# Nanobody variants against a Labrys DUF306 domain-containing protein

Target, a DUF306 domain-containing protein from Labrys: MRVLRSLALAALSAVTLTSCSMFGSVPPNNVPPTLPKPMDSKASRPFPMNRTFAAISYKDQQFKDDRPTILVSDSYRGTGFSACNNWSATIIPRADQRMAIGPVAISKRKCADRLMHNEQVFLFVMRTSTDWSYDGYTLTLRGPYGEMKFQPAA

Starting nanobody, numbered sequentially along the chain: QVQLQESGGGLVQAGGSLRLSCTTSGFWKGPIVISWFRQAPGEEREFVGAISERLGGTDYADSVKGRFTISRDNAKNTFYLQMNSLKTEDTAVYYCAAGQILSLGDSRPEQYLYWGQGTQVTVSS

Predicted starting complex, target first:
């Protein structure tokens, strides 16, 4: 976990520097939060490794029957379903509630327009996330384009 | 820096057709939705239809399905609302809006960050 900090900082710097400009969908709350204090809160549960979560919402918009999924293994391999395709990426959730997401690989299926659109929104928001929190049930990813909430897959 | 400008409104007879344009300028990052809303006097803004900016997929309100079509030009800076078989109840100010929207059919105006000024469409009997 601690070794991963240097890789996350490089990714975070690039994203935050490019996100402060003329993008119409980037509100002030998309500015990366200040780093949380080290390993402190009893309310902050560890990142739920090795457990599949389904996306339930993006901001106040609900995912329906085509819910994307995320699983992060102990080897920091992220995998899931993105509404049409399967995706994978290196995902490094740090103990200080920061995170780094590497390049996303995605399969090449073609689905209905609605599913392809949901997939693009999911992947874009997920891969640009910089922070996480977990309350024991809901996993939240946050970044410059808003927050996405996940709950255990049934 | 993202700007939307509607044009093409006017007076048209019932059963007629009209094409509205939404010219976009500025830059945004990530997948966005361009949507048309309309507002008749004394009414709330009503969702008409949406298009995924990158993928071209569309969705429409039930009240306009089969009569209205949203498309984009090859230069990718203008979106169209083609309105056919117009009815007097289609009379409204028409707005284009843009936002980062998960569901193409999201009918809630507060989800859209950028709005045009509107163009009046009047359908006479």
């Amino acid at each position: 976990m601690r070794v991963l900090r240097s890789l996350a900082l490089a990714a975070l710097s690039a994203v935050t520097l490019t996100s402060c400009s003329m993008f119409g969908s980037v509100p002030p709350n998309n500015v990366p939060p200040t780093l949380p204090k080290p390993m402190d809160s009893k309310a902050s549960r560890p990142f739920p490794m090795n457990r599949t979560f389904a996306a339930i919402s993006y901001k106040d918009q609900q995912f329906k029957d085509d819910r994307p999924t995320i699983l992060v293994s102990d080897s920091y391999r992220g995998t899931g379903f993105s509404a049409c395709n399967n995706w994978s990426a290196t995902i490094i959730p740090r103990a200080d509630q920061r995170m780094a997401i590497g390049p996303v690989a995605i399969s090449k299926r073609k689905c209905a327009d609605r599913l392809m659109h949901n997939e693009q929104v999911f992947l874009f928001v997920m891969r640009t996330s910089t922070d996480w929190s977990y309350d024991g049930y809901t996993l939240t990813l946050r970044g410059p384009y808003g927050e996405m909430k996940f709950q255990p897959a049934a | 820096q993202v700007q939307l400008q509607e044009s093409g409104g006017g007076l048209v007879q019932a059963g007629g057709s009209l094409r509205l344009s939404c010219t976009t300028s500025g830059f945004w990052k990530g997948p966005i939705v361009i949507s048309w809303f309309r507002q008749a006097p004394g009414e709330e803004r009503e969702f008409v239809g949406a298009i995924s900016e990158r993928l071209g997929g569309t969705d429409y309100a039930d009240s306009v399905k089969g009569r209205f079509t949203i498309s984009r030009d090859n230069a990718k800076n203008t979106f169209y609302l083609q309105m056919n078989s117009l009815k007097t109840e289609d009379t409204a100010v028409y707005y284009c809006a843009a936002g980062q929207i998960l569901s193409l059919g999201d009918s809630r105006p507060e989800q859209y960050l950028y709005w045009g000024q509107g163009t009046q469409v009047t359908v006479s009997s």

All structures and binding outcomes here are computed, and none is measured.

Trial 1. With Arg54Asp and Asp106Thr installed, the nanobody is predicted to be a far poorer binder than the starting design, which remains the reference. Its Arg54, in CDR2, only grazes target Gln120, and Asp106, in CDR3, only grazes target Gln61. The variant cannot be placed reliably on the target, a loss that such light contacts do not explain.

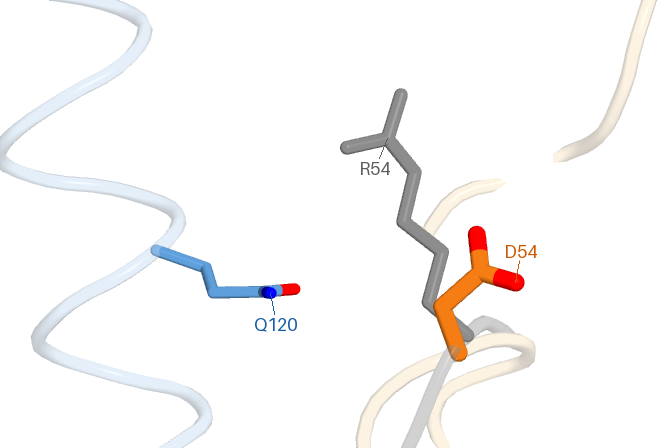
Arg54Asp overlaid on the reference pose near target Gln120, with the old side chain gray, the new one orange and target residues blue. These views use one predicted model apiece and draw its polar contacts as dashes; only those that persist from model to model count as bonds in the text.

Trial 2. Should Lys29Phe be made, recognition of the target is expected to improve. The CDR1 lysine brushes target Phe124 and Tyr145, whereas the phenylalanine packs against Tyr145. The pose also shifts: binder Val33 meets target His117, binder Gln100 gains a backbone hydrogen bond to target Gln61, and binder Arg108 loses its salt bridge to target Asp60. The gain may owe as much to this rearrangement as to the aromatic contact. The variant becomes the reference.

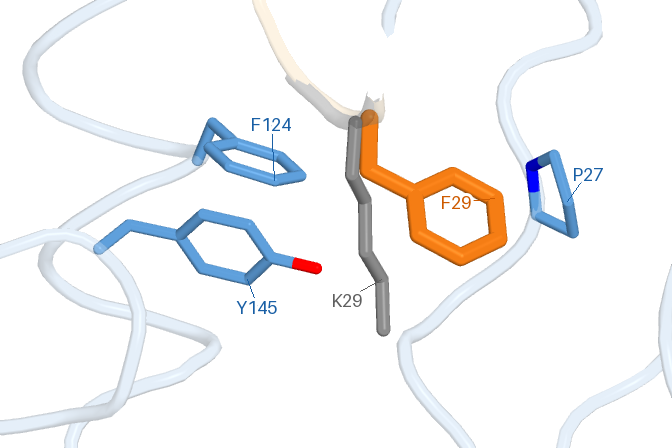
Lys29Phe in the new pose, with target Pro27, Phe124 and Tyr145.

Trial 3. If you make Arg54Leu and Leu102Gly, predicted binding drops sharply. Leu102, in CDR3, nestles among target Tyr58, Gln61, Phe63, Asn118 and Val121 and makes a backbone hydrogen bond to Gln61. Glycine has no side chain to fill this partly hydrophobic pocket, which may be why no dependable pose emerges, although Arg54Leu could contribute. Neither swap is kept.

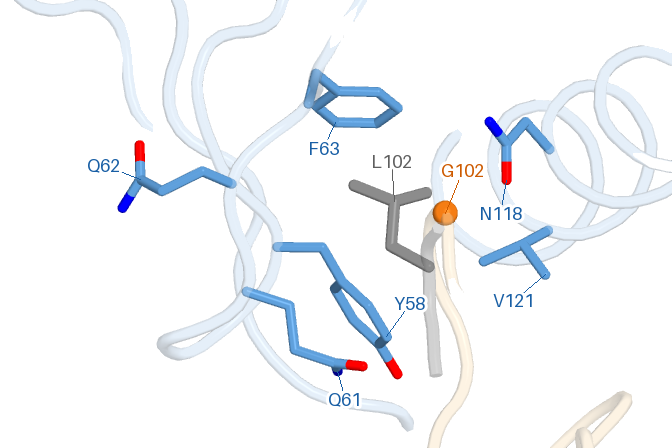
Leu102Gly among target Tyr58, Gln61, Phe63, Asn118 and Val121.

Trial 4. The binder is changed by Gln100Val and Tyr114Phe. What follows is stronger predicted binding. In CDR3, Gln100 offers only a backbone hydrogen bond to target Gln61. Valine packs against target Tyr58, Val121 and Phe124, and the backbone bond moves to Lys59. Phe114 just reaches target Asn30, where the tyrosine has no lasting contact. The pose shifts, separating binder Ser52 from target His117. Covering the hydrophobic patch with valine is a plausible source of the gain, but the swaps are not tested apart. Both enter the reference.

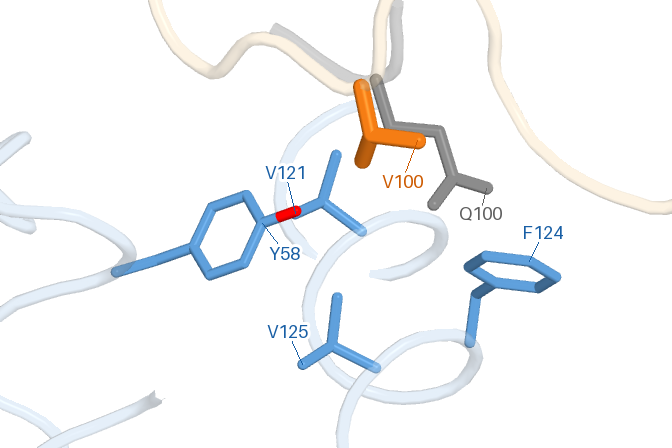
Gln100Val in the new pose, with target Tyr58, Val121, Phe124 and Val125.

Trial 5. With Pro31Asn and Arg54Glu installed, the design is modelled as an inferior binder. Pro31, in CDR1, rests on Gln120, Val121 and Phe124 of a target helix, while asparagine makes only a backbone hydrogen bond to Gln120. Position 54 leaves target Gln120 for Asp113, Arg114 and His117. In the shifted pose, binder Val100 loses target Phe124 and binder Leu102 loses target Tyr58, so reduced hydrophobic packing is a likely cost. The reference stands.

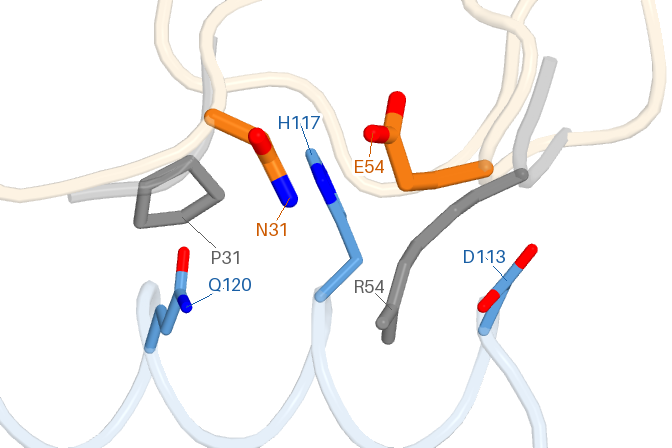
Pro31Asn and Arg54Glu in the new pose, with target Asp113, His117 and Gln120.

Trial 6. Should Val100Tyr and Leu102Ser be made, predicted recognition deteriorates severely. The two original side chains share target Tyr58 and Val121. One swap adds bulk there and the other substitutes a small polar group, so either could spoil the fit. No reliable pose is found, and both are dropped.

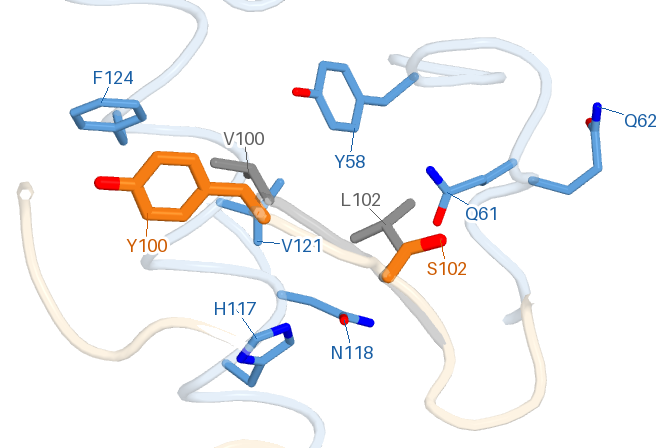
Val100Tyr and Leu102Ser overlaid on the reference pose, with target Tyr58, Gln61, Val121 and Phe124.

Trial 7. If you make Leu55Gly and Leu102Gly, computed binding falls steeply. The swaps remove a CDR2 side chain that lies against target His117 and the CDR3 side chain that fills the pocket, leaving the binder's placement uncertain. Trial 3 shares Leu102Gly and ends the same way, which points toward the emptied pocket. The reference is unchanged.

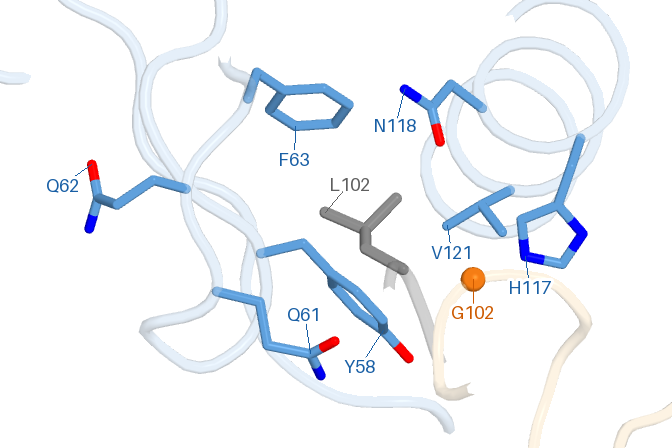
Leu102Gly overlaid on the reference pose, with target Tyr58, Phe63, His117 and Val121.

Trial 8. With Ile101Tyr and Leu102Ser installed, the nanobody is expected to be a much weaker binder. Ile101 holds target His117 through a backbone hydrogen bond, which tyrosine could in principle keep. Serine cannot reproduce leucine's nonpolar packing and is the likelier cause, though there is no trustworthy pose to confirm it. Neither swap carries forward.

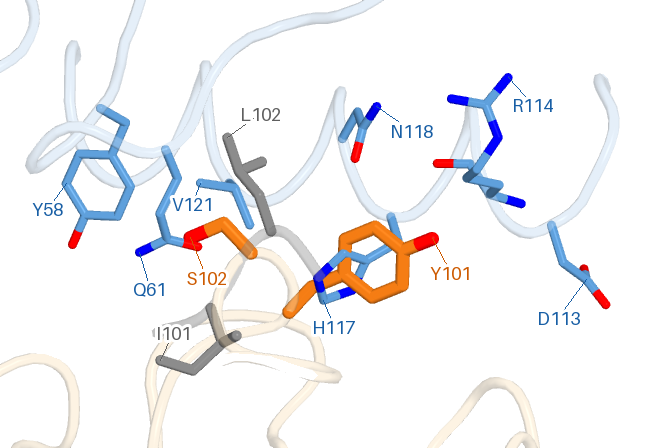
Ile101Tyr and Leu102Ser overlaid on the reference pose, with target Tyr58, Arg114, His117 and Asn118.

Trial 9. Should Leu102Tyr be made alone, modelled recognition deteriorates greatly. The variant has no convincing pose, and here the loss belongs to position 102. Tyrosine offers ample surface for packing, but its rigid ring and hydroxyl probably do not fit the space between target Tyr58, Phe63, Asn118 and Val121. Leucine stays.

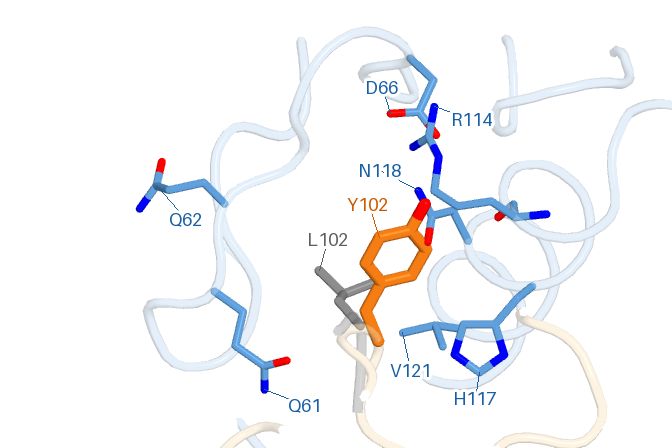
Leu102Tyr overlaid on the reference pose, with target Gln61, His117, Asn118 and Val121.

Trial 10. If you make Val100Leu, predicted binding goes down. Leucine keeps target Tyr58 and Phe124 but trades Val121 for Tyr145, and its backbone hydrogen bond moves from Lys59 to Gln61. As the pose adjusts, binder Leu102 loses contact with target Tyr58. The longer side chain seems to push the loop away from its better fit, and valine is retained.

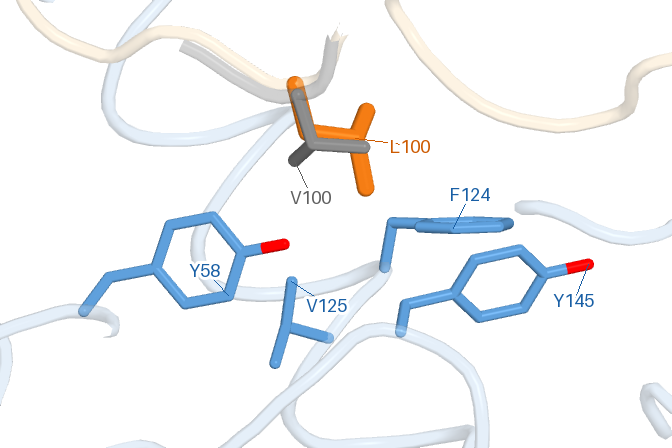
Val100Leu in the new pose, with target Tyr58, Phe124, Val125 and Tyr145.

Trial 11. The binder is changed by Leu102Asp and Asp106Gln. What follows is a large impairment of predicted binding. Asp106 packs against and hydrogen-bonds to target Gln61 in the reference, while the variant has no well-defined pose. Burying a carboxylate in the leucine's pocket should be costly, though the swap at 106 may add to the harm. Both are discarded.

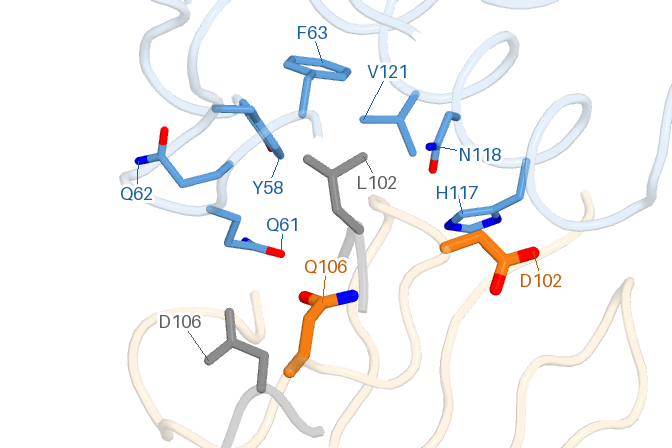
Leu102Asp and Asp106Gln overlaid on the reference pose, with target Tyr58, Gln61, Phe63 and Val121.

Trial 12. With Arg54Leu and Asp106Tyr installed, the design is predicted to be a far inferior binder. The swaps replace charged residues that touch target Gln120 and Gln61, respectively, and no credible pose remains even with Leu102 intact. As in trial 1, at least one of these two positions matters, but the pairing hides which. The reference keeps both original residues.

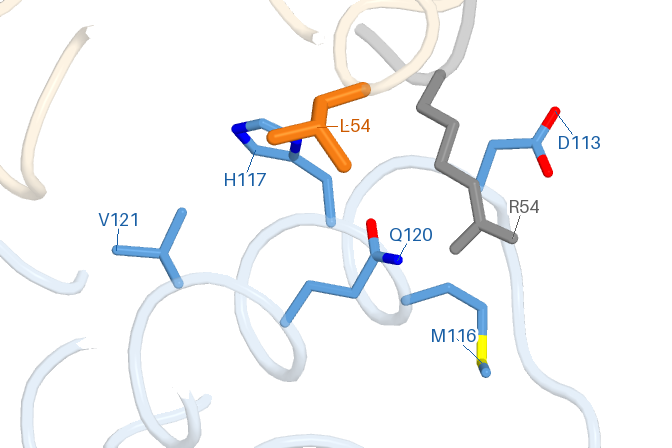
Arg54Leu overlaid on the reference pose, with target Asp113, Met116, His117 and Gln120.

Trial 13. Should Trp28Thr and Gln111Tyr be made, recognition is expected to continue about as before. Neither residue at CDR1 position 28 makes lasting contact with the target. In CDR3, Gln111 engages target Lys59, whereas tyrosine hydrogen-bonds to Asp60 and lies against Asp60 and Gln61. Binder Arg108 regains its salt bridge, but Val100 loses its backbone bond to target Lys59. Gains and losses appear to cancel, and the swaps are not adopted.

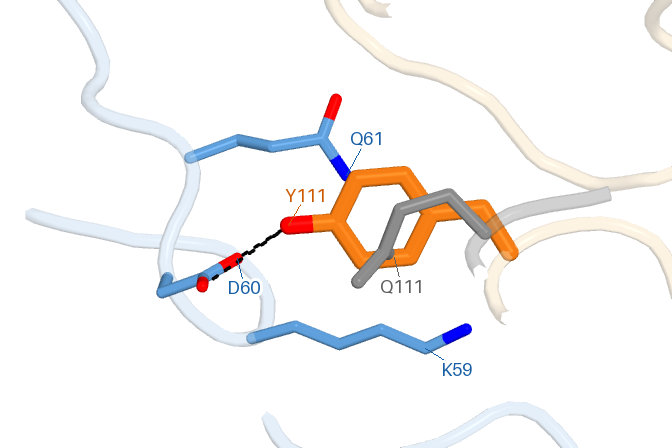
Gln111Tyr beside target Lys59, Asp60 and Gln61.

Trial 14. If you make Leu55Gly and Phe114Tyr, computed binding goes up. Glycine gives up the contact with target His117, but binder Leu104 takes up packing there as the pose shifts. The restored Tyr114 rests on target Pro33, where phenylalanine only skims Asn30, and binder Arg108 pairs with target Asp60. Neither swap can be credited alone, and both join the reference. That Gly55 is tolerated supports Leu102Gly as the main problem in trial 7.

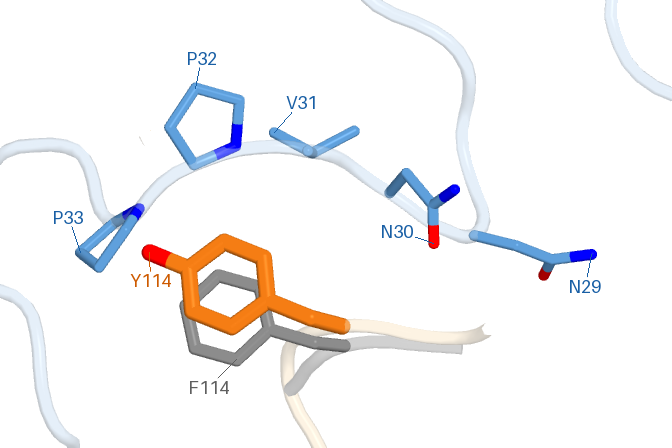
Phe114Tyr beside the target loop from Asn29 to Pro33.

Trial 15. The binder is changed by Ile101His and Gln111Arg. The prediction is little net effect on binding. Histidine preserves the backbone hydrogen bond to target His117. Arg111 forms a salt bridge with target Asp60 in place of glutamine's hydrogen bond, but it also sits near the positive Lys59, which may offset the benefit. In CDR1, Ile32 replaces Pro31 against the target helix. The reference stays as it is.

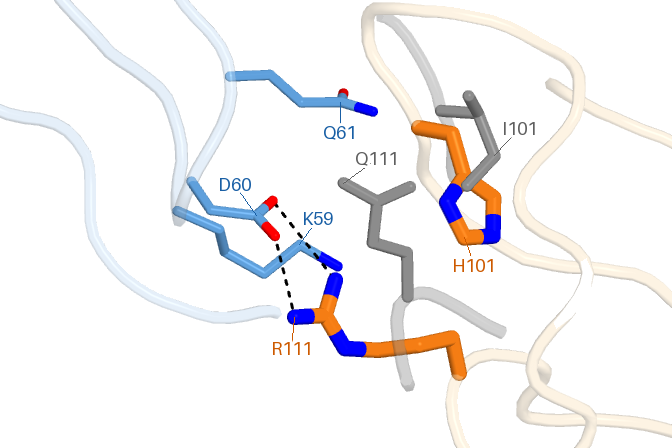
Gln111Arg and Ile101His, with target Lys59, Asp60 and Gln61.

Trial 16. With Phe29Lys installed, the nanobody is predicted to be a superior binder. Phenylalanine by now only brushes target Phe124, and lysine touches Phe124 and Arg127 just as lightly, so the local contacts explain little. Elsewhere, binder Pro31 leaves the helix, while Ile32 gains target Phe124, Ser52 packs against target His117, and Arg54 makes a backbone hydrogen bond to target Gln120. This reversal of trial 2 suggests that the preference at 29 depends on the rest of the binder. The variant becomes the reference.

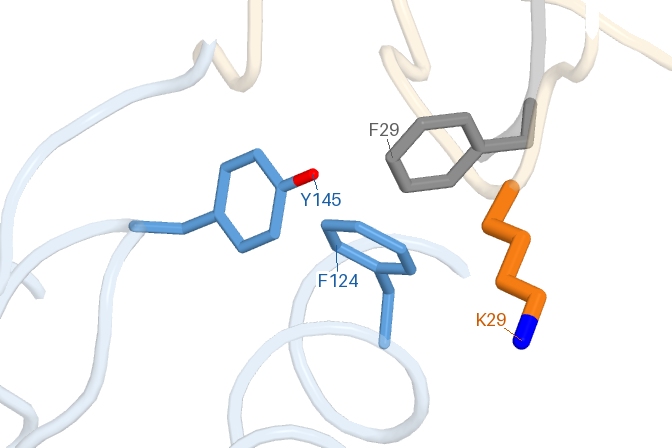
Phe29Lys near target Phe124 and Tyr145.

Trial 17. Should Ser52Asp and Arg108Leu be made, modelled recognition remains about level. Aspartate loses serine's hydrogen bond to target His117 and most of its packing, and leucine loses the salt bridge to target Asp60. Binder Pro31 returns to target Gln120, Val121 and Phe124, perhaps compensating. Neither polar contact looks essential, but the swaps are not kept.

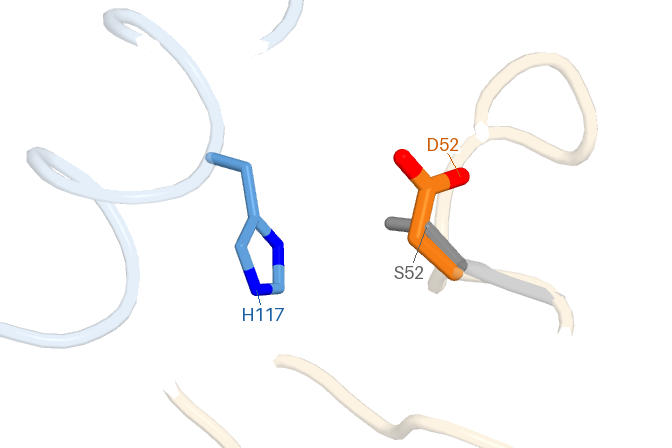
Ser52Asp in the new pose, beside target His117.

Trial 18. If you make Gly55Asp and Val100Tyr, expected binding goes down. Gly55 lies at the edge of target Asp113 and Met116, and aspartate brings a second negative charge close to Asp113. Tyr100 touches the same three aromatic target residues as valine and adds a backbone bond to Gln61, but the pose shifts and binder Ser52 loses target His117. Repulsion, added bulk or both may be responsible. The reference is retained.

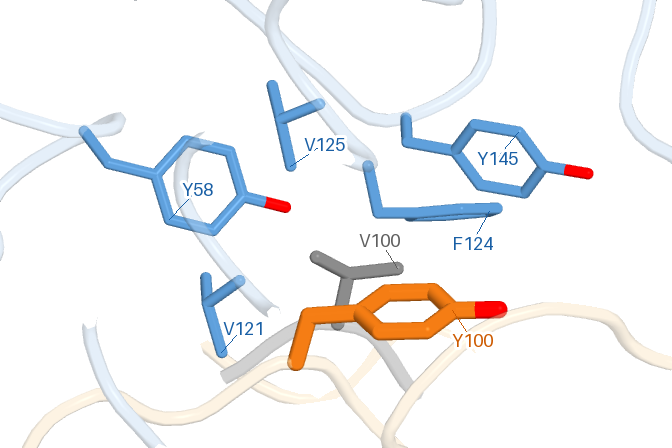
Val100Tyr among target Tyr58, Val121, Phe124 and Tyr145.

The best design is that of trial 16. It differs from the start only by Leu55Gly and Gln100Val, and is predicted to bind far better.

Its sequence: QVQLQESGGGLVQAGGSLRLSCTTSGFWKGPIVISWFRQAPGEEREFVGAISERGGGTDYADSVKGRFTISRDNAKNTFYLQMNSLKTEDTAVYYCAAGVILSLGDSRPEQYLYWGQGTQVTVSS

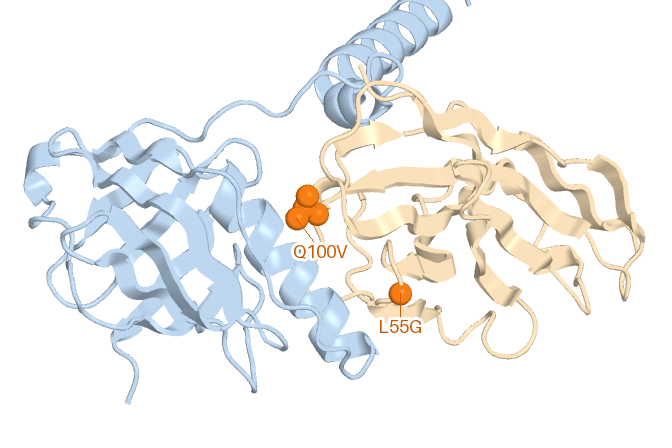
The final complex, with the target pale blue, the binder pale orange and the changes Leu55Gly and Gln100Val as orange spheres.

The predictions favor an interface built around CDR3. Position 102 needs leucine in the pocket formed by target Tyr58, Gln61, Phe63, Asn118 and Val121; every variant with glycine, serine, aspartate or tyrosine there fares far worse, though only tyrosine is tested alone. Position 100 does best with a compact hydrophobic side chain, valine, against target Tyr58, Phe124 and Tyr145. Around this core, binder Ile32 and Leu104 supply nonpolar packing on the target helix, position 101 makes a backbone hydrogen bond to target His117, and Tyr114 meets the target loop at Asn30.

Binder Arg54 and Asp106, facing target Gln120 and Gln61, are safest left alone, although their separate roles are unresolved. Binder positions 28, 52, 101, 108 and 111 each accept a change within a paired swap. The predictions argue against extra bulk at 100, any tested replacement of Leu102 and, more tentatively, acidic side chains near target Asp113.